Mutating a minibinder against the Priunavirus tail terminator protein

The target, the tail terminator protein from Priunavirus: MSNRLAIRKAYEQRIRECLDGTHPTEYFNTVPGALVGKFKTFEEIKQFPYIALNLGTETQDYQPSAQRWKYQPMTVMIFVKDNDDARREEALETLIYDLEKILDSHKKLRYTINRPDGGGDSGTIIDCSITSTGTDEGLLNPFALAEISFTVRYLTDTRLL

The starting binder: QLTFLERYMIEMLESMIKKLAESGDEDSKEILAELEKKLRDVIREFAARNRRRRRRRRRRRRR

A model of the two together, with the target as the first chain:
């Protein structure tokens, strides 16, 4: 699998681990692991809250040292539903807090990839930087959503590939 | 020209309207009308935001 897919899956797993209910002094929310996953259309979301990770357009910069910097924009989207305005706002904002904390706490995320020969490789990102956070601003009652945009930076070696 | 979040919100409202309209439930007519109004208001707001973004970009290019 590609580095960026492996990195997305590593973030999914880390969010699941952080929000699994075993860290109640660190995070406001507990979210079932099945509700953390890939991007979905609204019709595909069956239960709330749902947390989705999506890959943006990756860019690259070749270095003289035969290394390639990769800049992978990503988003975390949060979908909540509640008929009560105050509960809906609190649910969205506490999930934003939890997810931003997870991203800021894992700036050296480790990931694994499978080689075509069946062996495994591991890598570590260089950094993770949050670039923006936006919401539906209360326009989608009884639903609310947020988008946290961040960029992951990592290296690949052009001589080995 | 709309941001990804803006497009997703419009598609979400359109989906909710479509599902509710297809149900044919008499009790949902008032909710359907409210959603349709909300969609129009959201589209108007996002168009205004997009015009403000375009004006900022034009000012930067001319300087």
């Amino acid at each position: 699998m590609s580095n960026r897919l492996a990195i997305r899956k590593a973030y999914e797993q880390r969010i699941r681990e952080c929000l699994d209910g075993t860290h109640p002094t660190e995070y406001f929310n507990t979210v079932p692991g099945a509700l953390v996953g890939k991007f979905k259309t609204f019709e595909e979301i069956k239960q709330f809250p749902y947390i989705a990770l999506n890959l943006g357009t990756e860019t690259q910069d070749y270095q003289p040292s035969a290394q390639r910097w990769k800049y992978q924009p990503m988003t975390v989207m949060i979908f909540v539903k509640d008929n009560d305005d105050a509960r809906r706002e609190e649910a969205l904002e506490t999930l934003i807090y939890d997810l931003e904390k997870i991203l800021d706490s894992h700036k050296k995320l480790r990931y694994t990839i499978n080689r075509p020969d069946g062996g495994g490789d591991s890598g570590t990102i260089i950094d993770c930087s949050i670039t923006s956070t936006g919401t539906d601003e209360g326009l989608l009652n009884p639903f609310a959503l947020a988008e946290i945009s961040f960029t992951v930076r990592y290296l690949t070696d052009t001589r080995l590939l | 020209q709309l941001t990804f979040l803006e497009r997703y919100m419009i598609e979400m409202l359109e989906s909710m309207i479509k599902k509710l309209a297809e149900s044919g439930d008499e009790d949902s007519k008032e909710i359907l009308a409210e959603l349709e109004k909300k969609l129009r208001d959201v589209i108007r707001e996002f168009a205004a935001r997009n015009r403000r973004r375009r004006r900022r970009r034009r000012r930067r290019r001319r300087r």

Every structure and effect on binding described here comes from computation, not experiment.

Problem: In the binder's second helix, Lys38 packs against target Leu139 and hydrogen-bonds to the backbone of target Asn141. What does the mutation K38W do?

Solution: It is predicted to destabilize the complex, and no reliable pose emerges. A rigid indole probably cannot reach the loop backbone as a flexible lysine does.

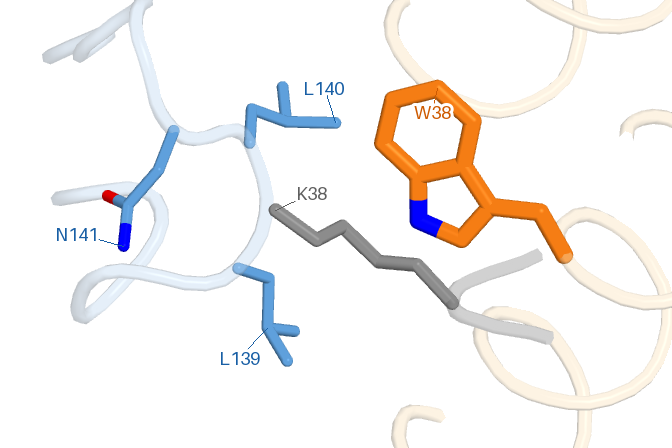
K38W near Leu139, Leu140 and Asn141, with the old side chain gray, the new one orange and target residues blue. Each close-up shows one of several predicted models, with close polar atoms joined by dashes; the discussion ignores those that don't recur across predictions.

Problem: What if the same lysine is replaced through K38I?

Solution: The variant is predicted to bind more weakly, and its placement is uncertain. Isoleucine is hydrophobic like target Leu139, but its side chain offers no hydrogen bond.

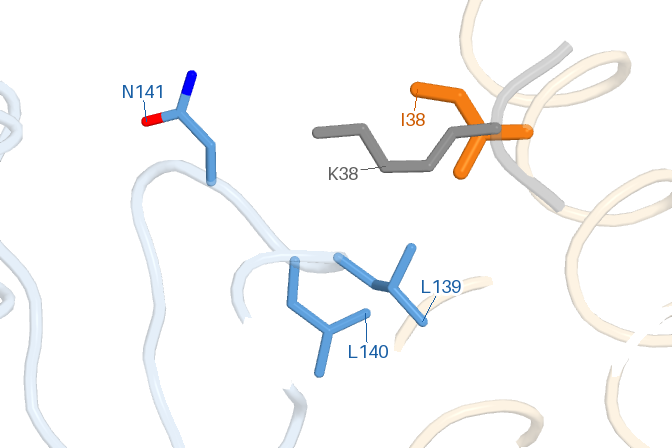
K38I beside target Leu139, Leu140 and Asn141.

Problem: Tyr8, in the binder's first helix, touches target Phe39, Phe42, Met77 and Phe79 and hydrogen-bonds to the backbone of Lys40 and Phe42. How does Y8D fare?

Solution: It is a poorer predicted binder, with no dependable pose. Aspartate likely leaves the ring's space empty and puts a charge among nonpolar groups.

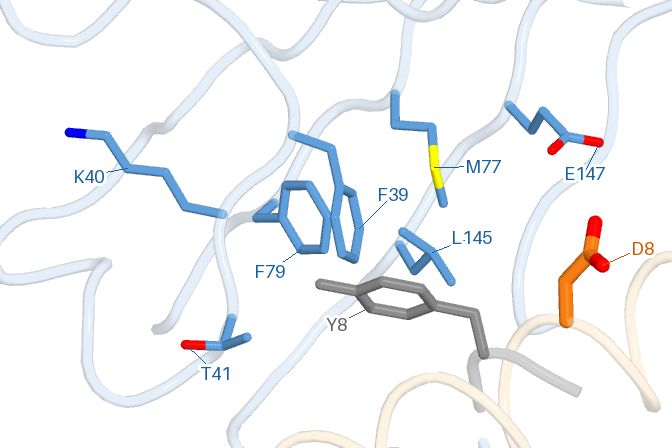
Y8D with target Phe39, Lys40, Met77 and Phe79.

Problem: Binder Lys38 still contacts target Leu139 and Asn141. What follows from K38R?

Solution: The modelled interaction gets stronger, and this variant becomes the parent sequence, on which later mutations are made. Arg38 hydrogen-bonds to the backbone of Leu139 instead of Asn141. Its long reach and several donor groups plausibly suit an exposed loop carbonyl.

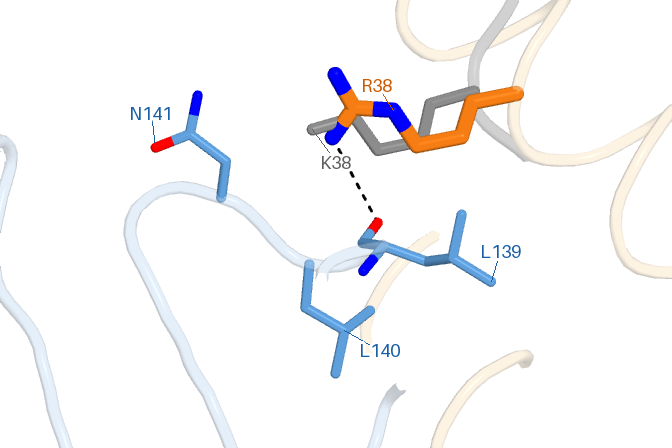
K38R beside target Leu139, Leu140 and Asn141.

Problem: Val42, in the binder's second helix, only grazes target Leu139. What is the effect of V42I?

Solution: It is predicted to destabilize the complex greatly, so valine stays. Ile42 does pack against Leu139, and the contacts do not explain the loss.

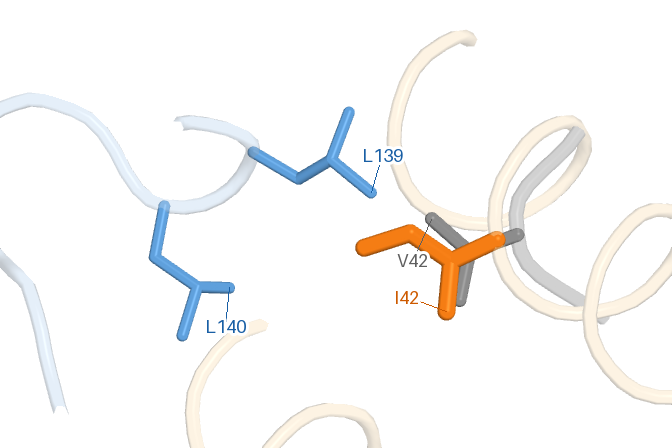
V42I near target Leu139 and Leu140.

Problem: Binder Met12, in the first helix, lies against target Phe42, Leu140, Phe143 and Leu145. How does M12V compare?

Solution: It is predicted to bind more tightly and joins K38R in the parent sequence. Val12 keeps the contacts with Phe42 and Leu140, while binder Ser15 loses its hydrogen bond to target Glu43. A compact side chain may fit this hydrophobic patch more easily, though the contacts alone show no gain.

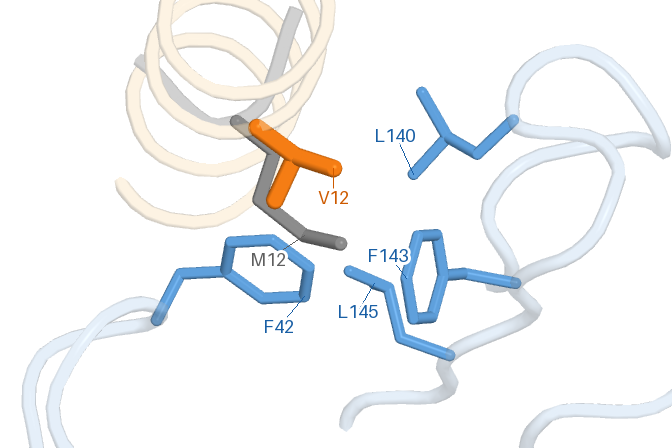
M12V among target Phe42, Leu140, Phe143 and Leu145.

Problem: Next along the helix, binder Leu13 rests on target Leu140. What happens with L13E?

Solution: The modelled interaction gets much weaker, and the binder cannot be placed with confidence. Pressing a carboxylate against leucine would cost it water without supplying a polar partner.

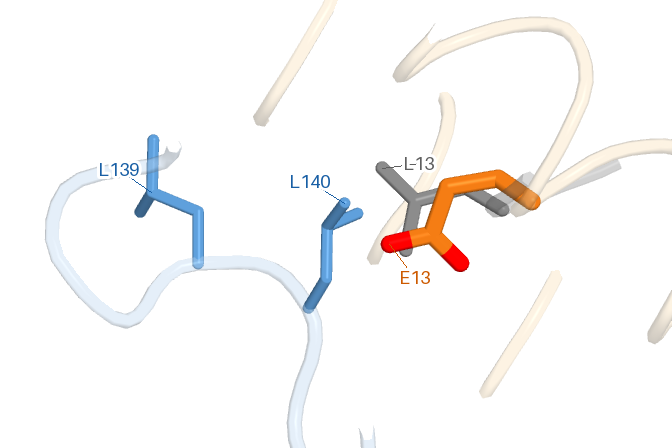
L13E near target Leu139 and Leu140.

Problem: Binder Leu5, early in the first helix, sits on target strand residues Gly134, Thr135, Leu145 and Glu147. What does L5Y do?

Solution: The variant is a far poorer predicted binder and has no trustworthy pose. The ring may be too broad and stiff to lie where the helix meets these strands.

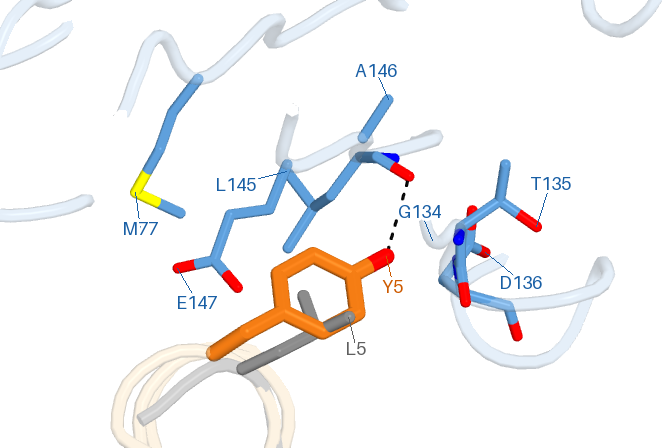
L5Y with target Gly134, Thr135, Leu145 and Glu147.

Problem: Binder Arg38 hydrogen-bonds to the backbone of target Leu139. How does R38A fare?

Solution: It is predicted to bind much more weakly, with its position unresolved. A methyl side chain can neither span the gap nor donate the bond, which likely explains the loss.

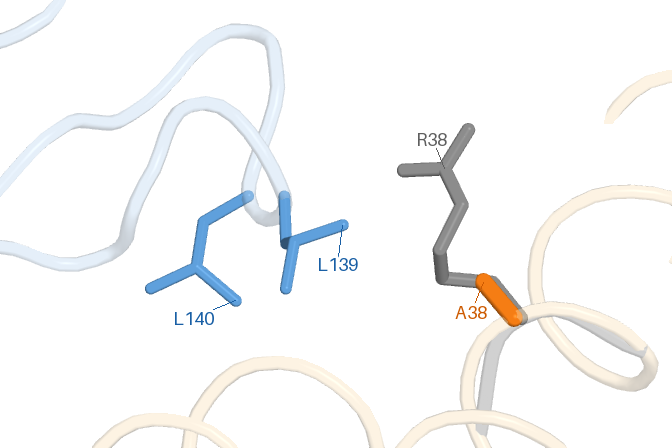
R38A, overlaid on the parent's pose, near target Leu139 and Leu140.

Problem: Near the binder's N terminus, Phe4 packs against target Phe39 and Met77. What comes of F4L?

Solution: Predicted binding is essentially unchanged, and the parent sequence stands. Leu4 keeps both contacts and adds target Thr75. Binder Leu5 gains a backbone hydrogen bond to target Glu147. Binder Glu11 now touches target Thr41 and bonds to the Phe42 backbone, while binder Tyr8 lets go of Phe42. These shifts may cancel, and an aromatic ring seems unnecessary at position 4.

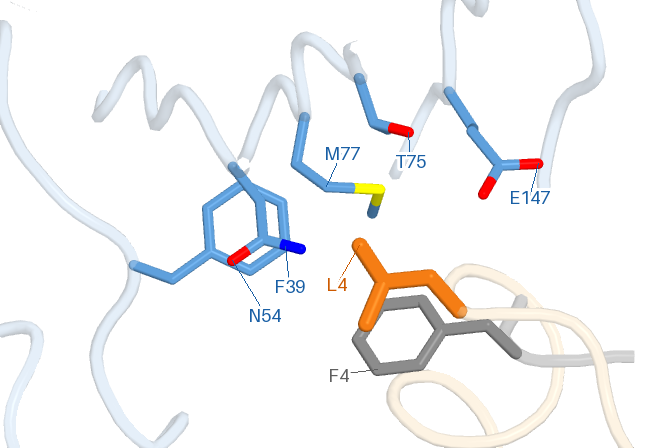
F4L with target Phe39, Thr75, Met77 and Glu147.

Problem: Binder Leu5 covers target Gly134, Thr135, Leu145 and Glu147. What is the effect of L5M?

Solution: The modelled interaction stays about as strong, and the mutation is not kept. Met5 trades target Gly134 for Ala146, and binder Ser15 regains its hydrogen bond to target Glu43. A flexible nonpolar chain apparently adapts to this surface where tyrosine does not.

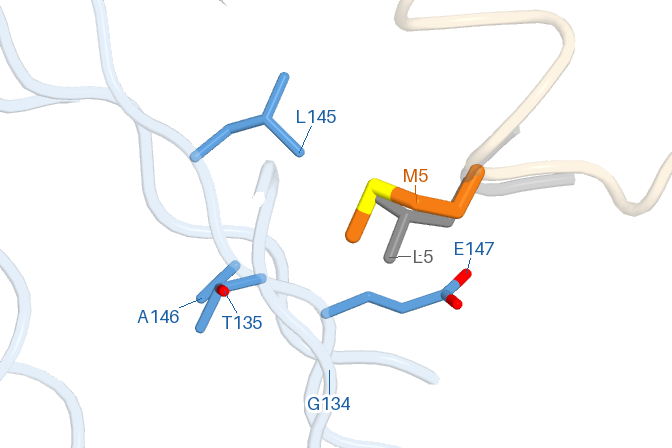
L5M with target Gly134, Thr135, Leu145, Ala146 and Glu147.

Problem: In the first helix, binder Met9 packs against target loop residues Asp136, Leu139 and Leu140. What does M9R do?

Solution: It is predicted to destabilize the complex severely, and no convincing pose is found. Although Asp136 offers an opposite charge, the two leucines probably make poor neighbors for a guanidinium group.

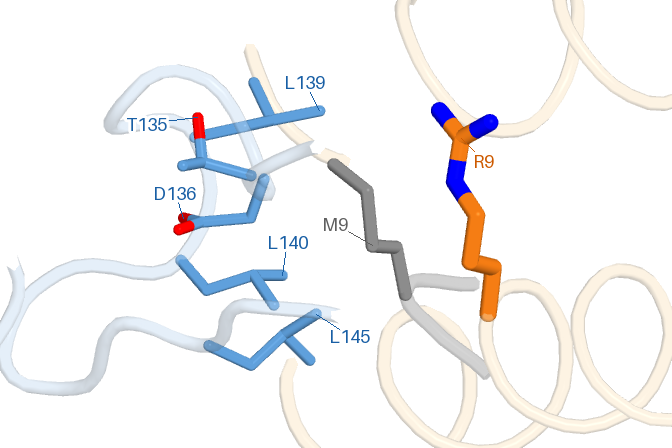
M9R near target Asp136, Leu139 and Leu140.

Problem: Binder Arg49, in the second helix, forms a salt bridge with target Glu137. How does R49F compare?

Solution: The variant is a much poorer predicted binder, of uncertain orientation. Phenylalanine cannot pair with the glutamate, which suggests that the salt bridge helps anchor this helix.

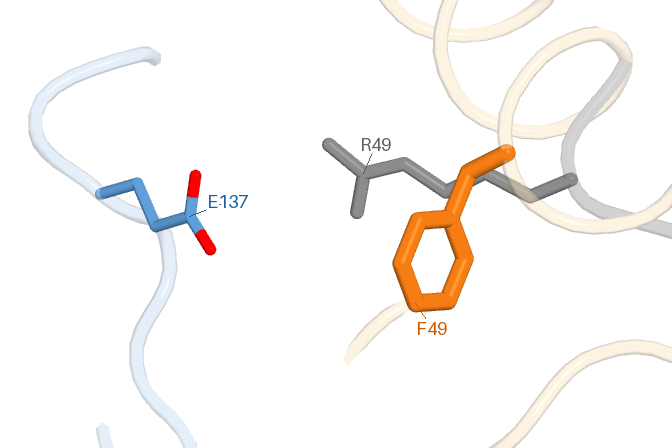
R49F beside target Glu137.

Problem: With binder Arg38 bonded to the backbone of target Leu139, what follows from R38W?

Solution: The modelled interaction gets far weaker, again without a reliable pose. Tryptophan now fares poorly in place of both lysine and arginine, so bulk seems no substitute for a long, flexible, positive donor.

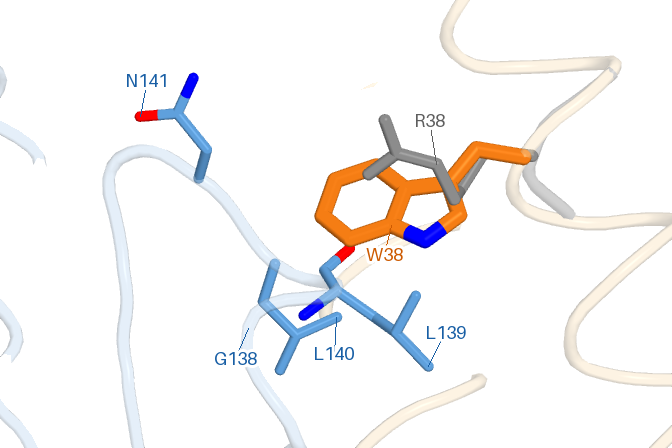
R38W, overlaid on the parent's pose, near target Leu139, Leu140 and Asn141.

Problem: Binder Met9 lies against target Asp136, Leu139 and Leu140. What happens with M9K?

Solution: It is predicted to bind more weakly. Lys9 only brushes target Asp136, Leu140 and Leu145. Binder Phe4 picks up target Asn54, Thr75 and a backbone hydrogen bond to Glu147, but binder Tyr8 loses target Phe42 and Leu145. Lysine's slender chain may mimic methionine in part, while its charged tip discourages close packing.

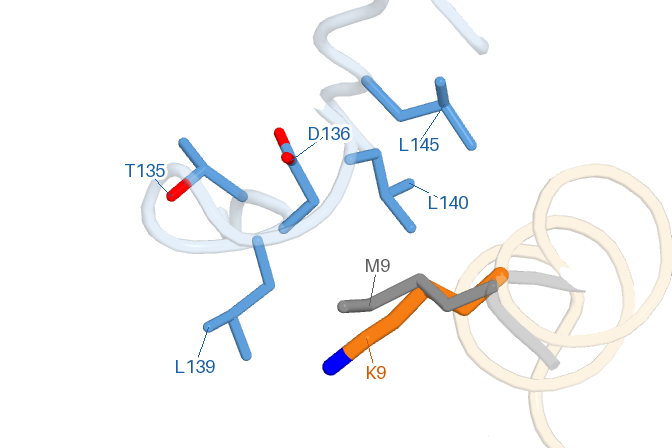
M9K near target Asp136, Leu139, Leu140 and Leu145.

Problem: How does the uncharged mutation M9N fare at the same methionine?

Solution: It is predicted to destabilize the complex greatly, leaving the pose in doubt. Asparagine is short and polar, so avoiding charge is apparently not enough. The target's leucines seem to need nonpolar cover.

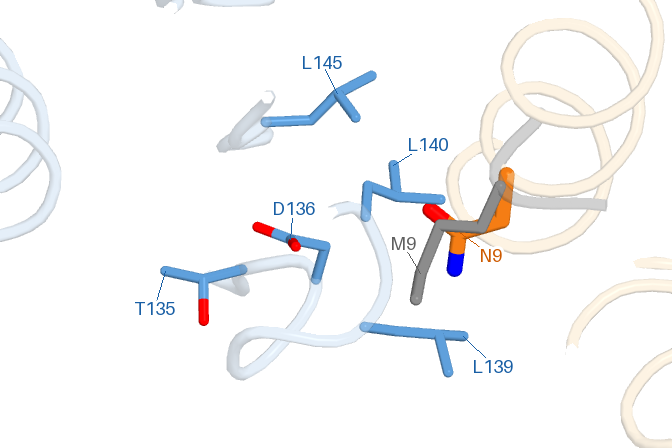
M9N near target Asp136, Leu139 and Leu140.

Problem: Binder Phe4 contacts target Phe39 and Met77. What does F4P do?

Solution: The variant is a better predicted binder and becomes the parent sequence. Pro4 packs against target Phe39, Thr75 and Glu147. Binder Leu5 gains a backbone hydrogen bond to Glu147, and binder Glu11 packs on target Phe42 and bonds to its backbone, while binder Tyr8 gives up target Phe42 and Leu145. F4L produces similar shifts with no predicted gain, so the benefit may lie in proline itself, which is compact and can steady the first turn of a helix.

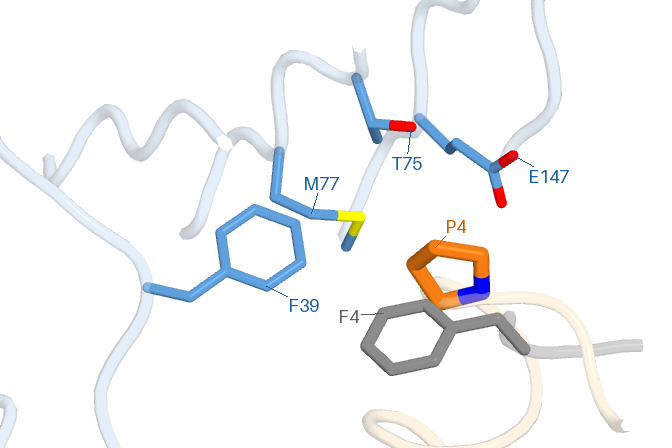
F4P with target Phe39, Thr75, Met77 and Glu147.

The best design carries F4P, M12V and K38R. It is predicted to bind far more tightly than the starting binder, and its modelled interface is confident.

Its sequence: QLTPLERYMIEVLESMIKKLAESGDEDSKEILAELEKRLRDVIREFAARNRRRRRRRRRRRRR

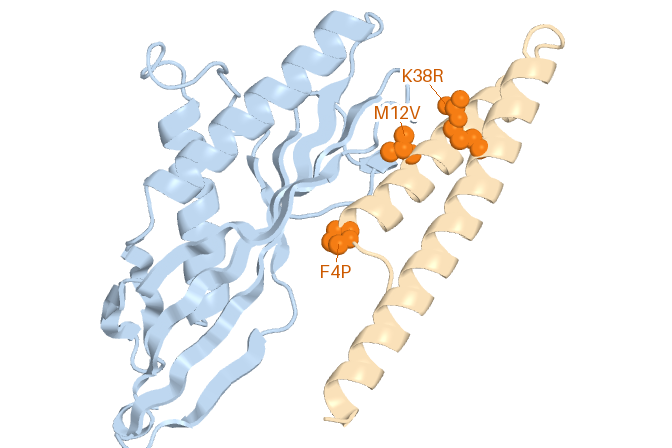
The final complex, with the target pale blue, the binder pale orange and the side chains that differ from the start as orange spheres.

Against this target, the predictions favor a first helix with a largely nonpolar face. Position 4 does best with proline, and position 5 takes leucine or methionine against the strands around target Leu145. Tyr8 fits among target Phe39, Met77 and Phe79 while bonding to the Lys40 backbone. Binder Met9, Val12 and Leu13 gather around target Leu140, with Val12 also meeting Phe42, Phe143 and Leu145 in the final model. Binder Glu11, Ser15 and Met16 add contacts but are never varied.

On the second helix, the predictions favor two arginines: one at position 38 for the backbone of target Leu139, and one at position 49, where it pairs with target Glu137 in earlier models, though not in the final one. They argue against acidic residues at binder positions 8 and 13, charged or short polar residues at 9, tyrosine at 5, isoleucine at 42, and hydrophobic replacements at 38 and 49.